The target is the tail completion protein.

Target sequence: MPRLNIQGDVRRRLQEHFKSFTVAVSVPEKRKFPLVVVRRTGGAQEEGLDRATLTVLVWDTTEQKAYDAAAAVSDAIALLPFYAGYAKVKETSFYSDFDTSTKSPRYHISFNVWTYLPKEN

Starting binder, a 64-residue minibinder: MSDAEIIRAIIADLDQRFERILEQNPNASGEELRRLFQKEKEKIARENRGNPAFRAVLRFIRRR

Co-folded model of the target and the binder:
């Protein structure tokens, strides 16, 4: 079995939870808000665990809306340990990260996300 | 207490249990950690079976 692609799996789960959001793994050319981009930005495999860093960017039209969307996304990602394959999720940062290229409010959220490596047999 | 506060408390409890498993099992493989932590998830589910907020989370987790 392949290792879990947490970037794609988290994108899918967030999109299912937030039907009115646009949830992607890269910034689309046409941006509909609320916009969420999910990326694996680091990590290493260690002792049967994939110890990854997950970065989540959340845009909306106002600072308050972006904050509220980001907080809701953070709450949803915190549920990952209840899913099969997820061992631990720890938010390590949450901050306003204004997007000057689109002049849009944006929040940056980082997580340590640990998943189990699949058994060979 | 609001549903969100209840869920955050349950998630914090789960994280503390995982940390204890790591501390008590410094040489455990990923498979052993999965089995040990799965037992803790089942315990939390039993402890919160009567909690409507937790029931909603379980339905979401199982995609029902």
């Amino acid at each position: 079995m392949p290792r879990l692609n947490i970037q794609g799996d988290v994108r899918r789960r967030l999109q299912e939870h937030f039907k009115s959001f646009t949830v992607a793994v890269s910034v689309p050319e046409k941006r509909k808000f609320p916009l969420v981009v999910v990326r694996r930005t680091g990590g290493a495999q260690e002792e049967g665990l994939d110890r990854a860093t997950l970065t989540v960017l959340v845009w909306d039209t106002t600072e308050q809306k972006a904050y509220d969307a980001a907080a809701a996304v953070s709450d949803a990602i915190a549920l990952l340990p209840f899913y099969a394959g997820y061992a631990k999720v720890k938010e390590t940062s949450f901050y306003s990260d204004f997007d000057t290229s689109t002049k849009s409010p944006r929040y940056h959220i980082s997580f340590n996300v640990w998943t189990y490596l699949p058994k060979e047999n | 207490m609001s549903d969100a506060e209840i869920i955050r408390a349950i998630i914090a409890d789960l994280d503390q249990r995982f940390e204890r498993i790591l501390e008590q099992n410094p040489n455990a493989s990923g498979e052993e950690l999965r089995r040990l932590f799965q037992k803790e998830k089942e315990k939390i589910a039993r402890e919160n079976r009567g909690n409507p907020a937790f029931r909603a989370v379980l339905r979401f987790i199982r995609r029902r």

Nothing here was measured experimentally; the structures and the effects on binding are all computational predictions.

I11A, in the binder's first helix, comes out level with the starting design in the prediction. I11 lies against the target's A78 and L79, whereas alanine only grazes A78. Meanwhile the binder's I7, one turn away, settles against target D75 and L79, which may make up for the missing bulk. The starting design remains the reference, the best design so far, on which each variant is built and against which it is judged.

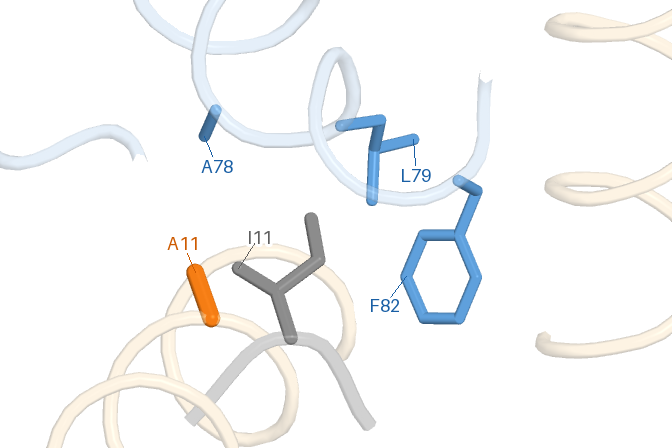
I11A beside target A78, L79 and F82, with the old side chain in gray, the new one in orange and the target's residues in blue. Each close-up shows one of several predicted models, with close polar atoms joined by dashes; the text counts only contacts that most of the models share.

With I11A+F60E, predicted affinity is again essentially unchanged. A11 rests on target A78, and the binder's I7 once more reaches L79. In helix 3, F60 gives up its contact with target H17, and the glutamate only brushes target Y83. An aromatic ring at position 60 therefore seems dispensable here, but neither change is kept.

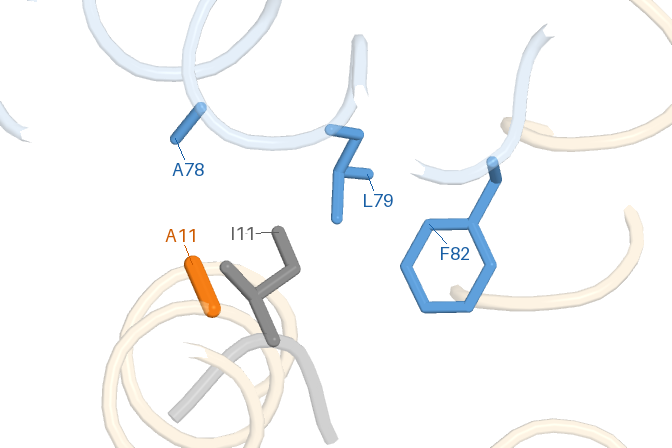
The I11A change of I11A+F60E, with target A78, L79 and F82.

L14V+I61V comes out behind in the prediction. In the reference, the binder's L14 covers target P81 and F82, while its I61 meets F82 and Y83 from helix 3. Valine is shorter than either residue and might loosen the hydrophobic enclosure of F82. The variant cannot be placed reliably on the target, however, so there are no new contacts to inspect, and the two changes cannot be separated.

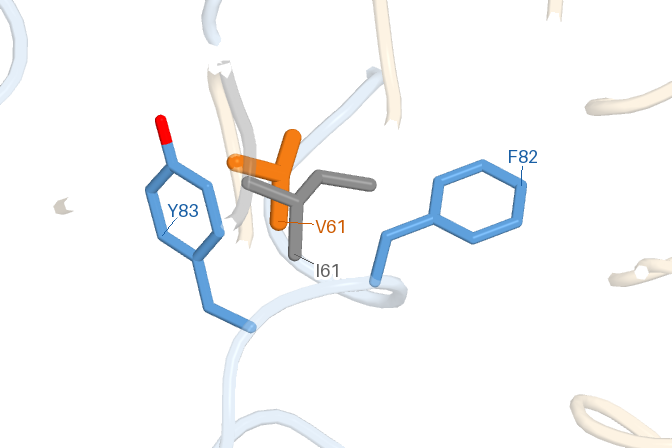
The I61V change of L14V+I61V, with target F82 and Y83.

D15Y leaves predicted affinity about where it was. The aspartate in helix 1 hardly reaches target K88, while the tyrosine lies against P81 and K88 and hydrogen-bonds to the backbone of V89. At the same time, binder L14 loses target F82 and binder L22 loses target W114. The gains and losses plausibly cancel, and the reference stands.

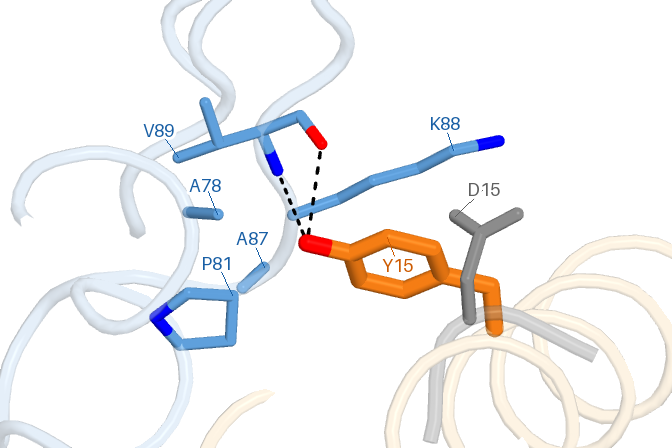
D15Y among target A78, P81, A87, K88 and V89.

F37Y, in helix 2, also ties with the reference in the prediction. The ring still sits on target A87, and the added hydroxyl makes a hydrogen bond to that residue's backbone, with some reshuffling of hydrophobic contacts nearby. A hydroxyl must shed water to enter an interface, so the new bond may do little more than repay that cost. Phenylalanine stays.

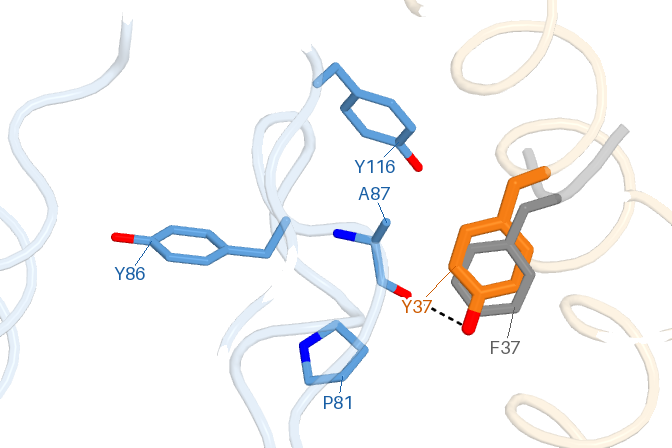
F37Y with target P81, Y86, A87 and Y116.

With F18L, predicted affinity rises sharply. The phenylalanine in helix 1 touches target A87, K88 and W114, and leucine retains only K88, so the residue's own contacts do not explain the gain. Around it, though, binder K41 adds a hydrogen bond to the backbone of target A87, binder E19 lies closer along target K88, and binder I7 reaches target L79, while binder L33 leaves target L49. One reading is that the smaller side chain lets its neighbours seat better. F18L becomes the reference.

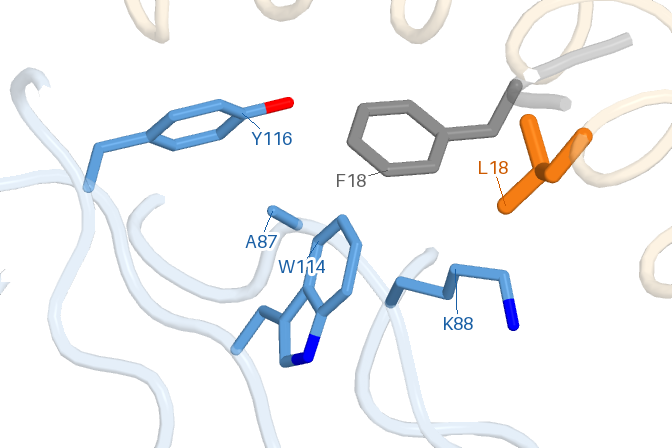
F18L with target A87, K88, W114 and Y116.

On this new background, D15S makes predicted affinity fall. The aspartate only skims target V89 and K90, serine has no consistent partner, and binder I10 slips off target F82. Since tyrosine was tolerated here in the starting design, the negative charge need not be essential. Perhaps serine gives up a weak attraction to the nearby target lysines without offering any packing in return. The change is dropped.

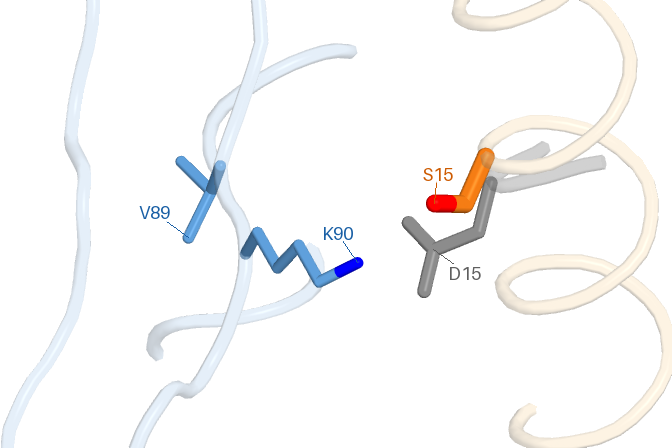
D15S near target V89 and K90.

F60E+R64Q comes out ahead in the prediction. At the binder's C-terminus, R64 makes only a glancing contact with target R12, whereas glutamine hydrogen-bonds to R13 and lies against R13 and Y83. E60 trades the ring's packing against target H17 for light contact with H17 and Y83. Removing a positive charge and adding a negative one plausibly suits this arginine-bearing edge of the target, although neither change is tested alone. The gain comes even though binder I10 and L14 lose target F82 and P81, respectively, and binder R63 sits near the like-charged target K19. Both changes join F18L in the reference.

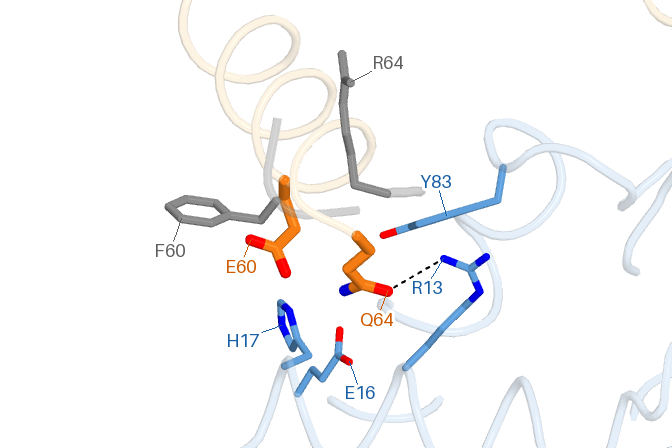
F60E+R64Q with target R13, E16, H17 and Y83, the old binder superimposed on the new pose.

Predicted affinity falls with I7V+F37H. Position 7 is at the fringe of target L79 with either side chain. F37 lies across target A87 and K88, while histidine keeps A87 and turns to Y116, with which it both packs and forms a hydrogen bond. Helix 1 exchanges contacts too: binder I10 and I11 gain target F82, but L14 loses it, I11 leaves target L79, and the salt bridge from R8 to target D75 opens. These losses may outweigh the new bond, and the pair is discarded.

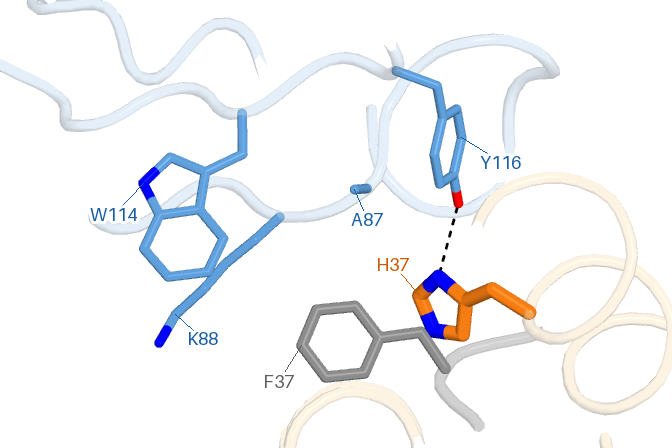
The F37H change of I7V+F37H, with target A87, K88, W114 and Y116.

D15S+F37H likewise comes out behind in the prediction. Position 15 remains marginal, its faint contact moving from target V89 to K88, and H37 again bonds to target Y116. As before, binder I11 moves from target L79 to F82, and binder L14 loses F82. The recurrence suggests that histidine alters how helix 1 sits, but D15S was unfavorable by itself, so the loss cannot be assigned to H37.

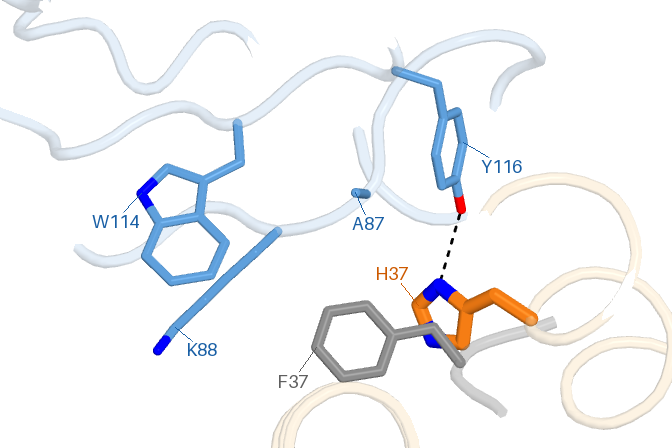
The F37H change of D15S+F37H, with target A87, K88, W114 and Y116.

K41Y brings a steep fall in predicted affinity. From helix 2, the lysine runs along target P81 and hydrogen-bonds to the backbone of P81, Y86 and A87. Tyrosine lies against P81 and F82 but preserves only the bond to A87. An ammonium group on a flexible stalk can serve several backbone carbonyls at once, which a hydroxyl on a rigid ring cannot, and the extra packing is apparently a poor substitute.

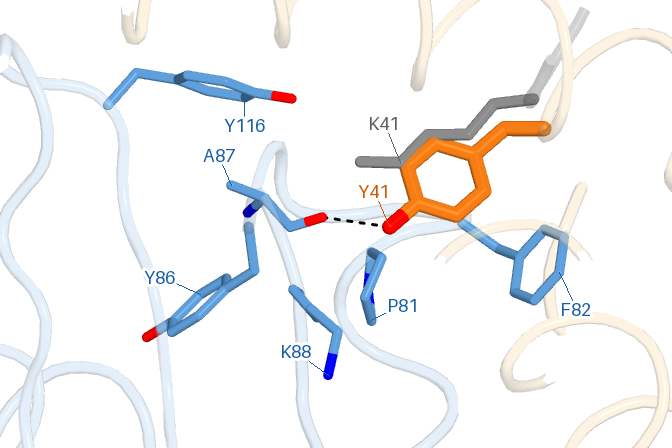
K41Y with target P81, F82, Y86, A87, K88 and Y116.

E19H+G30M lands far behind the reference in the prediction. Binder E19 lies along target K88 and forms a salt bridge with it, and binder G30 makes a main-chain hydrogen bond to the backbone of target E47. The variant yields no trustworthy bound arrangement, so any explanation rests on those old contacts. Histidine would forfeit the charge pairing, and methionine might crowd the close approach that glycine allows. Either or both could be responsible.

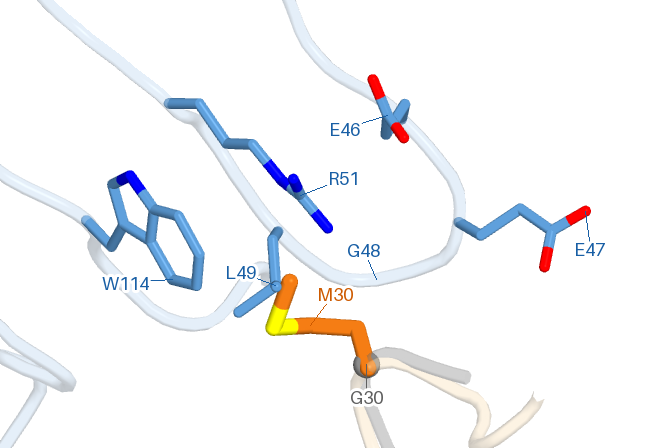
The G30M change of E19H+G30M, overlaid on the reference pose, with target E46, E47, G48, L49, R51 and W114.

For F37H+K41R, predicted affinity falls. Arginine preserves the lysine's bonds to the backbone of target P81 and Y86, but loses the one to A87 and engages Y116, as H37 also does. The binder shifts on the target: its R8 parts from target D75, and its I11 moves from target A78 and L79 to F82. Keeping the positive charge is thus not enough in this pairing, although the broader guanidinium group cannot be blamed separately from the histidine.

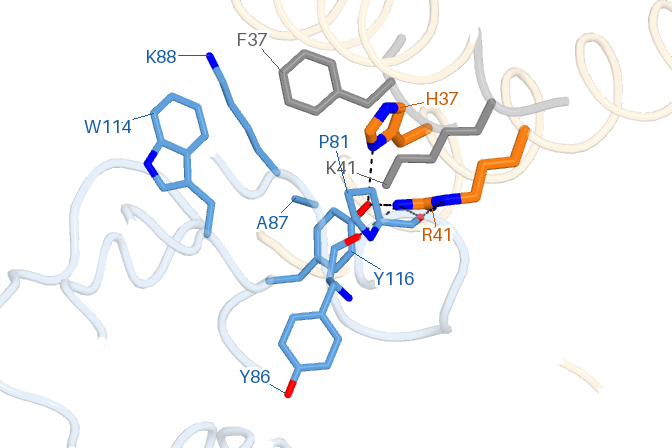
F37H+K41R with target P81, Y86, A87, K88, W114 and Y116.

L14A+I61V comes out far behind in the prediction. V61 still meets target F82 and Y83, as isoleucine does, but A14 scarcely reaches the F82 ring on which leucine rests. The contacts point toward position 14, though no variant isolates it. Together with L14V+I61V, this suggests that F82 needs full-sized hydrophobic side chains around it.

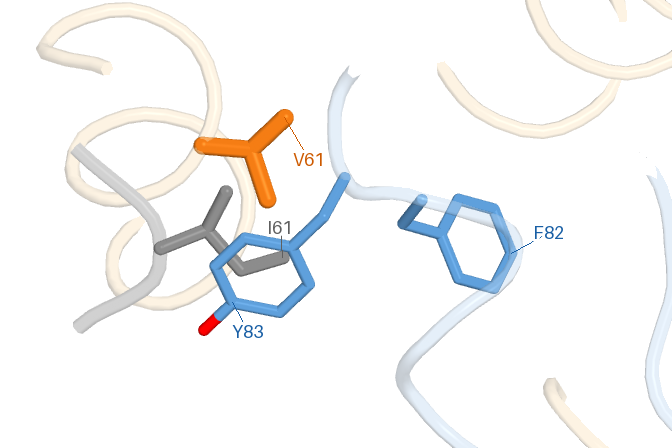
The I61V change of L14A+I61V, with target F82 and Y83.

With K41D, predicted affinity falls a long way. The lysine's hydrogen bonds to the backbone of target P81, Y86 and A87 all disappear, leaving a slight contact with P81. Binder I44 and Q64 also lose their packing against target F82 and R13, respectively. Aspartate is short, has no side-chain hydrogen to donate and presents negative charge to carbonyl oxygens. As with K41Y, the likely cause is the loss of the backbone network.

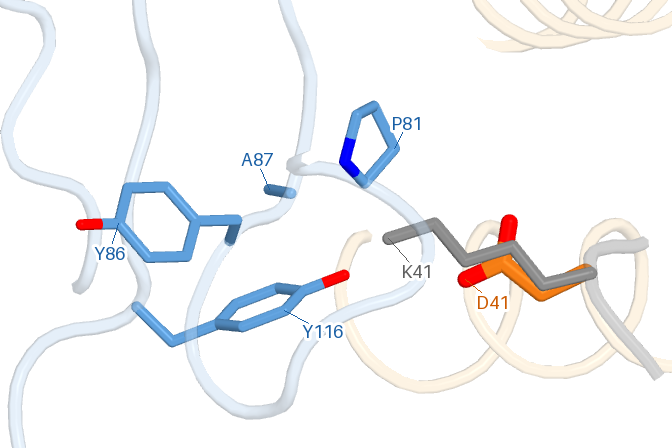
K41D with target P81, Y86, A87 and Y116.

E31D makes no appreciable difference to predicted affinity. The glutamate in helix 2 forms a salt bridge with target K119, which the shorter aspartate only just reaches. That bridge may be exposed and worth little, or the retained charge may supply enough attraction at a distance. The reference keeps glutamate.

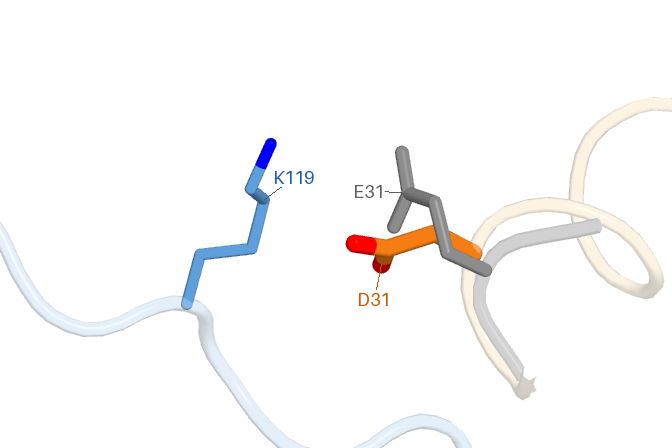
E31D beside target K119.

The best design overall is F18L+F60E+R64Q, which comes out far ahead of the starting design in the prediction and has a confidently modelled interface.

Final sequence: MSDAEIIRAIIADLDQRLERILEQNPNASGEELRRLFQKEKEKIARENRGNPAFRAVLREIRRQ

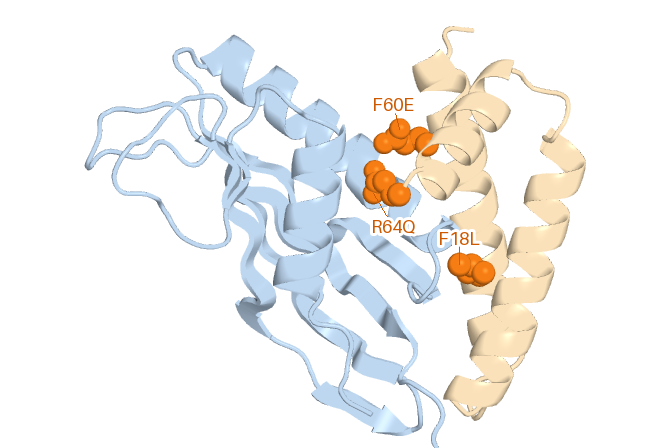
The whole final complex, with the target in pale blue, the binder in pale orange and the side chains of F18L+F60E+R64Q as orange spheres.

Against this target, the predictions favor a lysine at binder position 41, donating hydrogen bonds to the backbone of target P81, Y86 and A87. They also favor substantial hydrophobic side chains around target F82 and Y83, supplied by binder L14 and I61, with I44 and F54 alongside. Facing target A87 and K88, position 37 does well with phenylalanine and tolerates tyrosine, while position 18 does much better with leucine than with phenylalanine. Near target R13 and H17, the preferred combination is glutamate at 60 with glutamine at 64. Binder E19, paired with target K88, and G30, against the backbone of target E47, are best retained, though they are only tested together.

Positions 11 and 31 are more forgiving in the predictions, accepting alanine and aspartate respectively. The things to avoid are tyrosine or aspartate at 41, shortening 14 and 61 together, serine at 15, and probably histidine at 37, which comes out behind in every combination tried. An added hydrogen bond or a larger ring does not by itself raise predicted affinity here, so each should be weighed against the contacts it displaces.